Engineer: The target is 4-hydroxybenzoyl-CoA thioesterase from Alphaproteobacteria: MGILNHYSVQVDWGDCDPAGIVFYPNFYRWMDRGFWLLFESRSLTLEALKRRFGVFGGPLVDTSATFVSPARMGDELTVTSCIDDWSRKSFRLRHEFTCKDKEIASGFETRVWGVKKADGAIRAGIIPDEVKALFS

The starting nanobody, numbered sequentially, is: DVQLQASGGGSVQAGGSLRLSCVASQNISRFSLVGWYRQVPGSQRERVALIMANVPLYAGSVEGRFTISRDNAKNSIYLQMNNLKPEDSAVYYCRAMDRNDYWGQGTQVTVSS

A model of the two together, with the target as the first chain:
């Protein structure tokens, strides 16, 4: 059985356009936060990733979102995140946005296992099986 | 590309049961998210149940009464609805997602008291 993370966002004035509807780039900011909160729920903070695996991040290589209903100022969004696919050097996240069970948006992120190499570059590395096991 | 065909709706008395089925035109194992949603006229579409990372999630109003399942061999997604209430009356839509978002045509559920 997989691992999910849930977190809440209170939509404030600053998240919205003048009509009071969430400015769409904020969904991407919230997906990025969902990625980190999911990893942190498994004790994989950025500090832990650096220390244990030499990993300096999860660089994004692909992302998309589908918008079903608008989110508005004053809404409380629930963001539900998981890993839904593992490859040798990359992984995909799924993010679902709801407001009191209303479907707001859905998105994904494809990220690479960003290992710092000897020359100082960050490149996709092989994801250890022990990491994958933390999300199963 | 992918077509979802929902069926199994109908009219039932409160307290009754219905089982919705959704058949995909392609192998449903490719979809990372499958689910059932509902909508009444004048309202936004509501999440009823979904399977995400092999974990079923339910709306609070249906938890304990509804069960979502998937059968990859039959390319099917099911919603077993028990102890139905008038407020469950809606058009029910199945959904499947990979990189793309696919919706069924909907099936009407009507629960009379």
């Amino acid at each position: 059985m997989g691992i999910l993370n849930h977190y809440s966002v209170q939509v404030d004035w600053g998240d919205c356009d003048p009509a009071g509807i969430v400015f769409y780039p904020n969904f991407y900011r919230w997906m990025d936060r969902g990625f980190w909160l999911l990893f942190e729920s498994r004790s994989l903070t950025l500090e832990a990733l650096k220390r244990r695996f030499g990993v300096f991040g999860g660089p994004l290589v692909d992302t998309s979102a589908t918008f079903v209903s608008p989110a508005r100022m004053g809404d409380e969004l629930t963001v539900t995140s998981c890993i839904d696919d593992w490859s040798r050097k990359s992984f995909r996240l799924r993010h679902e946005f709801t407001c009191k069970d209303k479907e707001i948006a859905s998105g994904f992120e494809t990220r690479v296992w960003g290992v710092k190499k000897a020359d100082g570059a960050i490149r996709a590395g092989i994801i250890p099986d022990e990491v994958k096991a933390l999300f199963s | 590309d992918v077509q979802l065909q929902a069926s199994g709706g109908g009219s039932v008395q409160a307290g009754g049961s219905l089982r919705l089925s959704c058949v995909a035109s392609q192998n449903i194992s490719r979809f990372s998210l499958v689910g059932w949603y509902r909508q009444v006229p004048g309202s936004q579409r509501e999440r009823v149940a979904l399977i995400m990372a092999n974990v079923p999630l339910y709306a609070g109003s249906v938890e304990g009464r509804f069960t979502i399942s998937r059968d990859n061999a039959k390319n099917s997604i099911y919603l077993q609805m028990n102890n139905l209430k008038p407020e469950d009356s809606a058009v029910y839509y199945c959904r499947a997602m990979d990189r793309n978002d696919y919706w069924g045509q909907g099936t009407q559920v009507t629960v009379s008291s």

Analyst: All structures and binding outcomes here are computed, not measured.

Engineer: Do tryptophans in place of the binder's Met52 and Leu57, with isoleucine in place of Arg99, reduce binding?

Analyst: Yes, predicted binding drops sharply, and no reliable pose emerges. In CDR2, Met52 originally nestles against the target's Leu4, Thr80, Ser81, Cys82, Arg94 and Glu96, while Leu57 touches Leu4. Tryptophans may crowd that patch, and isoleucine cannot keep CDR3 Arg99's salt bridge to target Asp62.

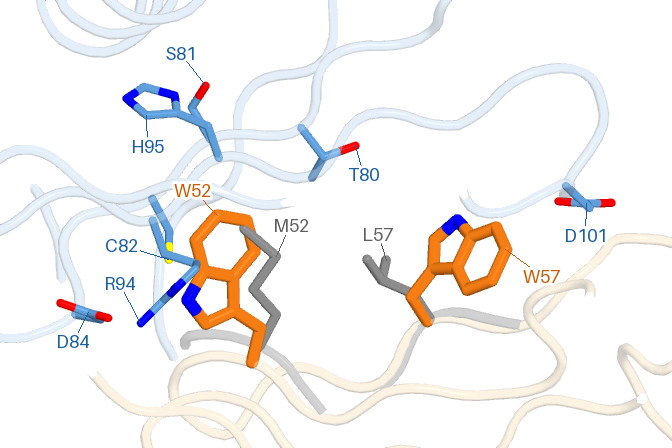
Tryptophans at 52 and 57 overlaid on the earlier pose near Thr80, Cys82 and Arg94, with old side chains gray, new ones orange and target residues blue. Each close-up shows one of several predicted models, with close polar atoms joined by dashes; the description keeps to bonds found in a majority of the models.

Engineer: How do leucine in place of Ala53, aspartate in place of Asn54 and glycine in place of Arg95 change binding?

Analyst: They severely erode predicted binding, leaving the pose uncertain. Glycine cannot reproduce CDR3 Arg95's salt bridges to target Glu96 and Glu103. In CDR2, Ala53 sits against target Gly2 and Cys82, where leucine may not fit; Asn54 only grazes target Met1.

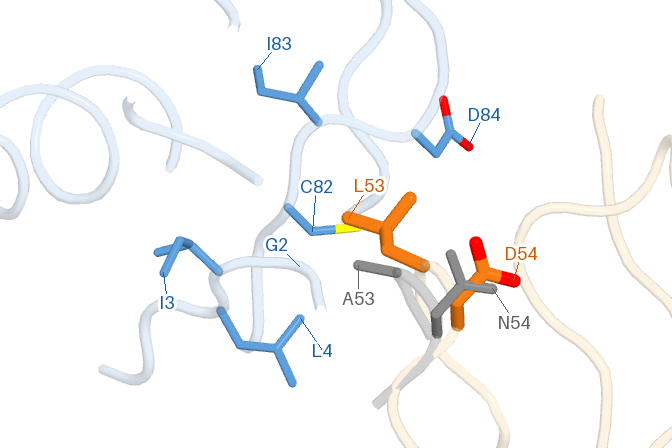
Leu53 and Asp54 overlaid on the earlier pose near target Gly2 and Cys82.

Engineer: Is binding preserved, improved or reduced with isoleucine in place of Asn54, aspartate in place of Val55 and threonine in place of Leu57?

Analyst: Greatly reduced in the prediction, with no dependable pose. CDR2's Val55 normally covers target Met1, Gly2 and Leu4, alongside Leu57. Charged or polar replacements probably suit this greasy patch poorly.

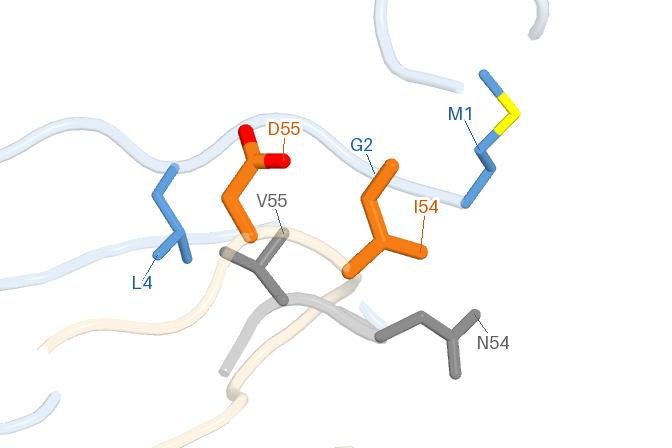
Asp55 and Ile54 beside target Met1, Gly2 and Leu4.

Engineer: Do aspartate in place of Ser32 and phenylalanine in place of Asn54 reduce binding?

Analyst: Yes, heavily, by prediction, and the pose is unresolved. CDR1's Ser32 hydrogen-bonds to target Asp84, which would likely repel another aspartate. The bulky ring's share of the loss is unknown.

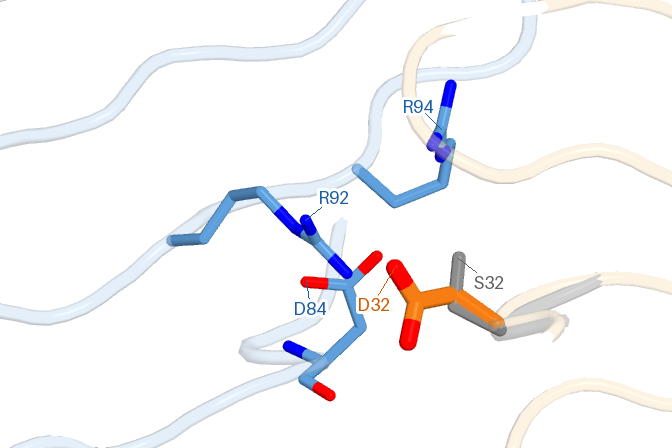
Asp32 overlaid on the earlier pose near target Asp84.

Engineer: What happens with tyrosine in place of Leu33, threonine in place of Asp98 and asparagine in place of the binder's Asp101?

Analyst: Predicted binding erodes badly. CDR1's Tyr33 still rests on target Arg94 and Glu96. In CDR3, however, position 98 loses its backbone hydrogen bond to Arg94, and 101 leaves target Thr66. Framework Arg45 also loses its backbone pairing with target Glu103, suggesting a wider shift despite a new hydrogen bond from binder Tyr37 to that residue.

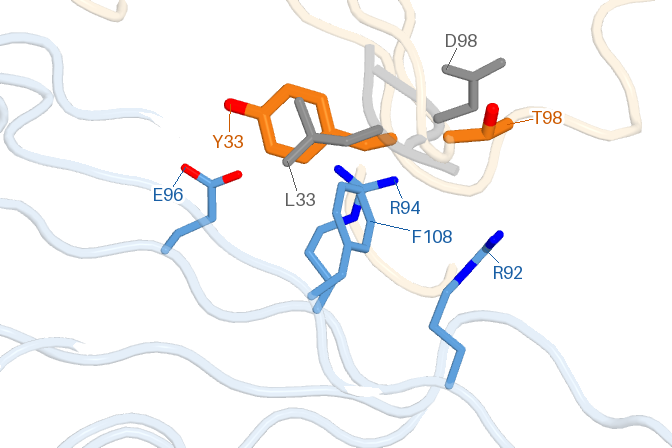
Tyr33 and Thr98 near target Arg94, Glu96 and Phe108.

Engineer: Is binding preserved, improved or reduced with arginine in place of Leu33 and isoleucine in place of Arg95?

Analyst: Much reduced, as modelled, without a trustworthy pose. Isoleucine cannot pair with the two target glutamates that Arg95 holds. Arginine at 33 might reach target Glu96, but risks repulsion from Arg94 beside it.

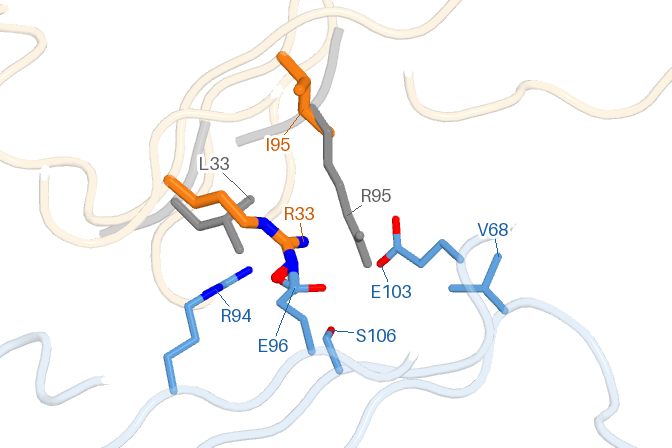
Arg33 and Ile95 near target Arg94, Glu96 and Glu103.

Engineer: Do phenylalanine in place of Met52 and valine in place of Ala59 reduce binding?

Analyst: Yes, the predicted loss is large, and no clear pose forms. A rigid ring may not follow the target's surface as flexible methionine does. Valine also adds bulk where CDR2's Ala59 meets the target's Asp101.

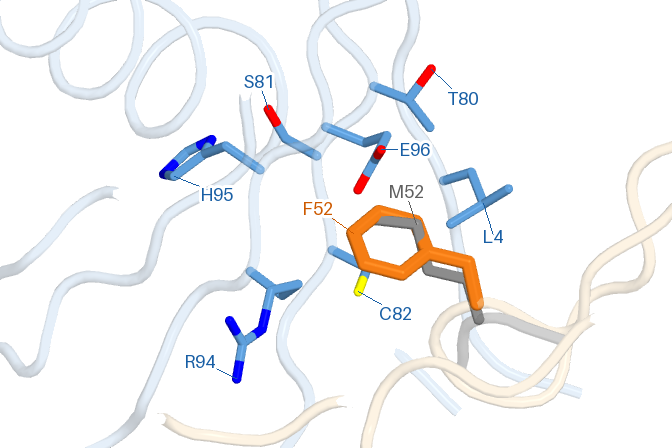
Phe52 near target Leu4, Thr80, Cys82 and Arg94.

Engineer: How do histidine in place of Val55, glutamine in place of Met97 and alanine in place of the binder's Asp101 affect binding?

Analyst: They cut predicted binding steeply. His55 keeps target Met1 and Leu4 and hydrogen-bonds to Gly2's backbone. But in CDR3, the more polar Gln97 only brushes target Arg94 and Ser106, which methionine lay against, and Ala101 leaves Thr66. Framework Gln44 and Arg45 lose contacts too, perhaps outweighing a new bond from binder Arg95 to Ser106.

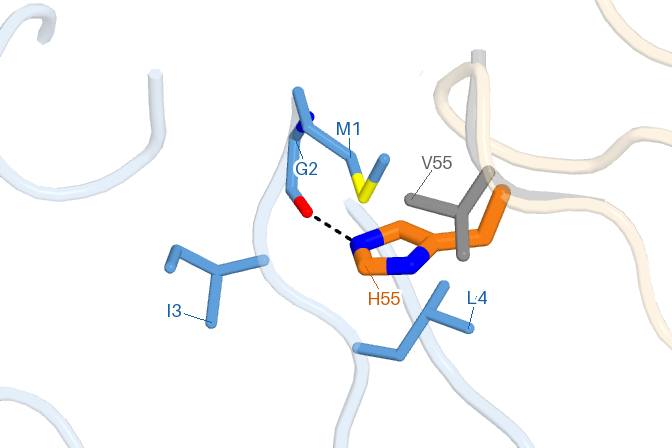
His55 beside target Met1, Gly2 and Leu4.

Engineer: Is binding preserved, improved or reduced with isoleucines in place of Leu33 and Met52?

Analyst: Strongly reduced in the prediction, with no settled pose. Both original residues lean on target Arg94 and Glu96. Isoleucine is hydrophobic too, but branches next to the backbone, so shape may matter here.

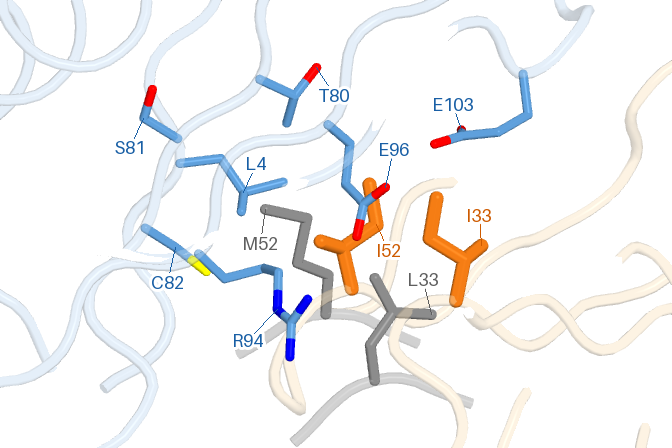
Ile52 and Ile33 near target Cys82, Arg94 and Glu96.

Engineer: Do glycine in place of Ala59 and glutamate in place of Asp98 reduce binding?

Analyst: No, they increase predicted binding, and this becomes the best design so far. Gly59 eases away from the target's Asp101, Glu98 keeps the negative charge and the backbone hydrogen bond to target Arg94, and binder Arg95 gains a hydrogen bond to target Ser106. Less crowding may help, though neither swap can be credited alone.

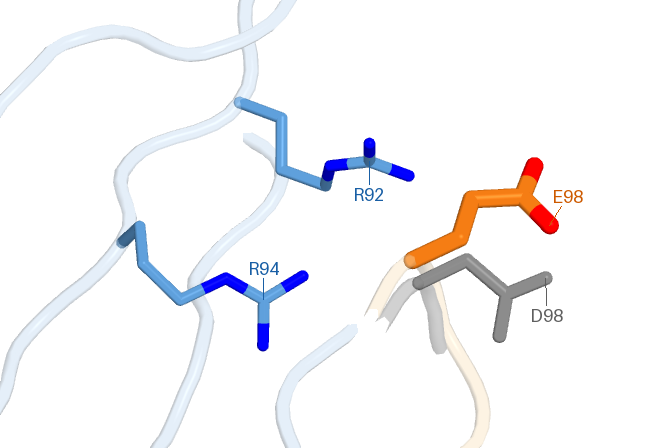
Glu98 near target Arg92 and Arg94.

Engineer: Building on that, what do glycines in place of Leu50 and Leu57, with tyrosine in place of Gly59, do?

Analyst: They erode predicted binding drastically, and the pose becomes uncertain. Glycine at 57 has no side chain to cover target Leu4, and tyrosine may crowd the target's Asp101. Leu50 makes no lasting target contact but could support CDR2's shape.

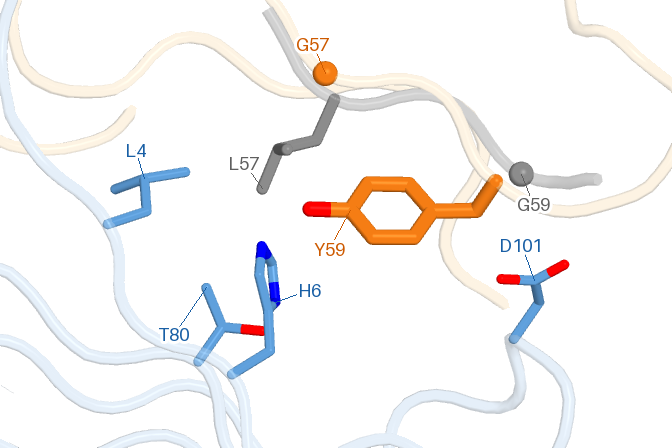
Gly57 and Tyr59 overlaid on the earlier pose near target Leu4 and Asp101.

Engineer: Is binding preserved, improved or reduced with glutamine in place of Ser32, arginine in place of Asn54 and glutamate in place of the binder's Asp101?

Analyst: Reduced, the prediction says. Gln32 still touches target Asp84 but loses the hydrogen bond, perhaps being too long. Arg54 and Glu101 merely skim the target, offering little in return.

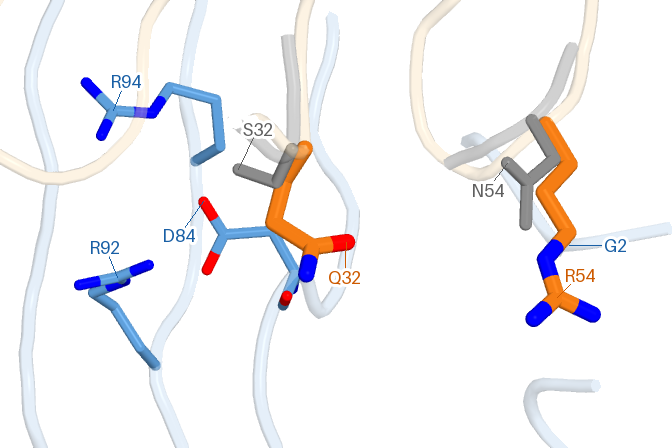
Gln32 and Arg54 near target Asp84 and Gly2.

Engineer: Do histidine in place of Val55 and threonine in place of Glu98 reduce binding?

Analyst: Yes, predicted binding falls. His55 again bonds to target Gly2's backbone, and binder Asn54 settles against Met1. But Thr98 again lacks the backbone bond to target Arg94, and binder Arg95 releases Ser106. An acidic side chain may help hold CDR3 beside Arg94.

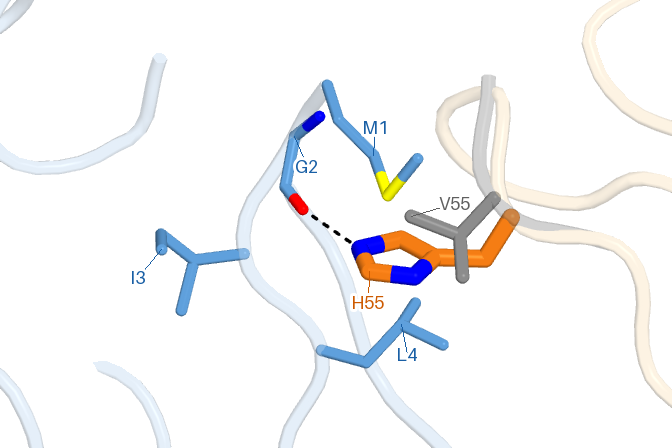
His55 near target Met1, Gly2 and Leu4.

Engineer: How does binding change with lysine in place of Ser32, tyrosine in place of Arg99 and leucine in place of the binder's Asp101?

Analyst: It is predicted to weaken greatly, with no convincing pose. Tyrosine might cover target Phe108 as Arg99 does, but cannot form the salt bridge to Asp62. Lysine complements target Asp84 in charge, yet may be too long for serine's spot.

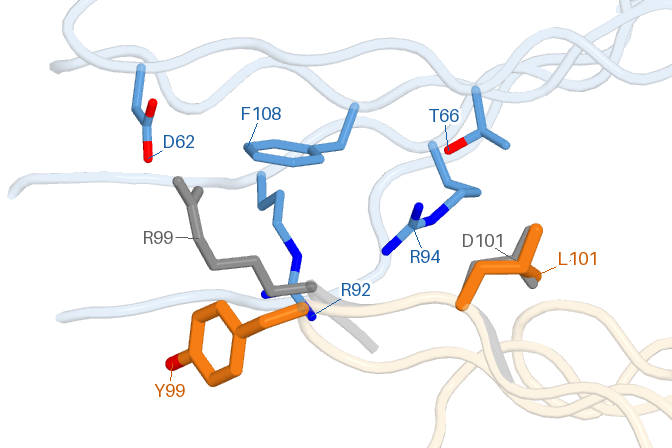
Tyr99 and Leu101 overlaid on the earlier pose near target Asp62, Thr66 and Phe108.

Engineer: Is binding preserved, improved or reduced with threonine in place of Gly59 and lysine in place of Arg95?

Analyst: Sharply reduced, as computed. Thr59 gains a hydrogen bond to the target's Asp101, but Lys95 holds only target Glu103, losing Glu96 and Ser106. Framework Arg45's backbone pairing also goes. Arginine's broad, forked tip probably bridges partners that lysine cannot.

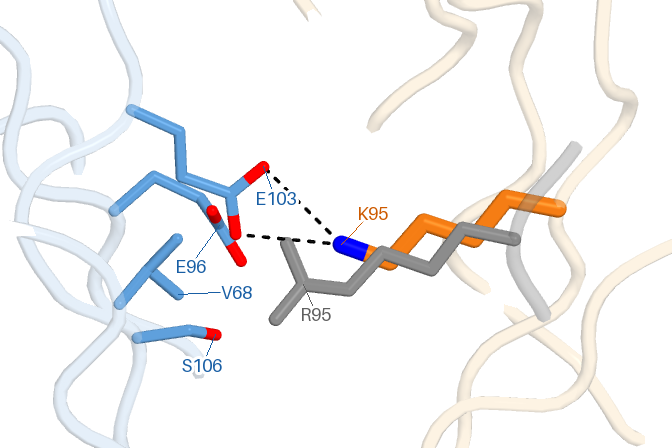
Lys95 near target Glu96, Glu103 and Ser106.

Engineer: Do serine in place of Leu33, isoleucine in place of Leu57 and serine in place of the binder's Asp101 reduce binding?

Analyst: No, predicted binding rises, making this the best design so far. Ile57 keeps the hydrophobic contact with target Leu4. Ser33 withdraws to a light touch on target Arg94, and Ser101 loses a faint one with Thr66. Binder Met97 no longer rests on target Ser106, but Arg99 gains contact with target Arg92 and a backbone hydrogen bond to Arg94. Smaller side chains may let CDR3 settle, though the swaps' separate effects are unknown.

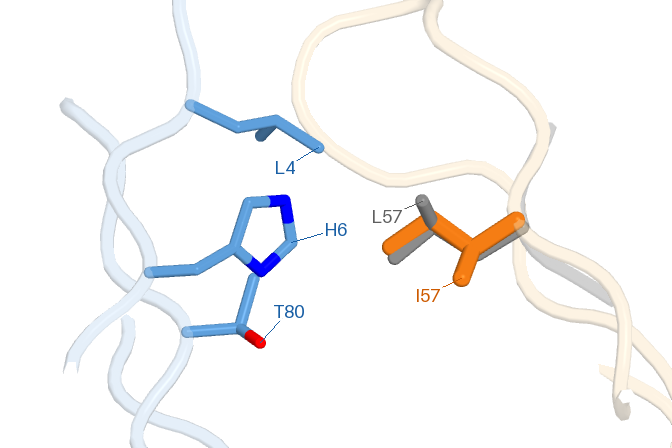
Ile57 near target Leu4, His6 and Thr80.

Engineer: Which design is best overall, and what does this target want?

Analyst: That variant, carrying Ser33, Ile57, Gly59, Glu98 and Ser101, has a confidently modelled interface and far better predicted binding than the start: DVQLQASGGGSVQAGGSLRLSCVASQNISRFSSVGWYRQVPGSQRERVALIMANVPIYGGSVEGRFTISRDNAKNSIYLQMNNLKPEDSAVYYCRAMERNSYWGQGTQVTVSS

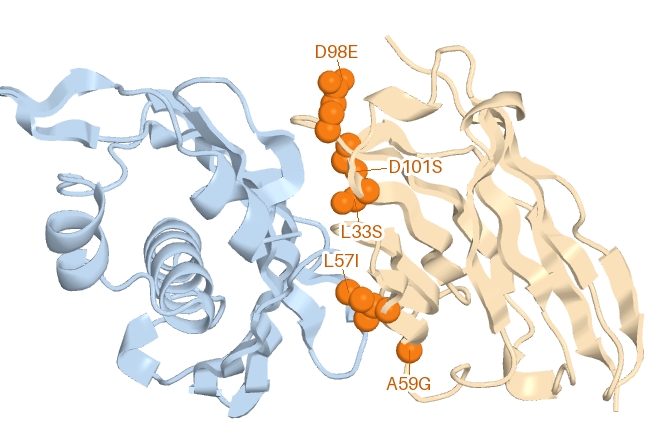
The final complex, with the target pale blue, the binder pale orange and side chains differing from the start as orange spheres.

Analyst: Swaps always come in groups, so preferences at single positions are inferences. In CDR3, the predictions favor Arg95 for the target's Glu96 and Glu103, Arg99 for its Asp62, and an acidic residue at 98 beside its Arg94. In CDR2, they favor flexible Met52, small Ala53 and aliphatic residues at 55 and 57 around the target's N-terminus and Cys82. They also favor Ser32 for target Asp84, small residues at 33 and 59, and framework Arg45 and Arg47 pairing their backbones with the target's Glu103 and Asp101.

The predictions argue against rings or branching at 52, polar replacements over target Leu4, longer or charged residues at 32, and giving up either CDR3 arginine, even for lysine at 95.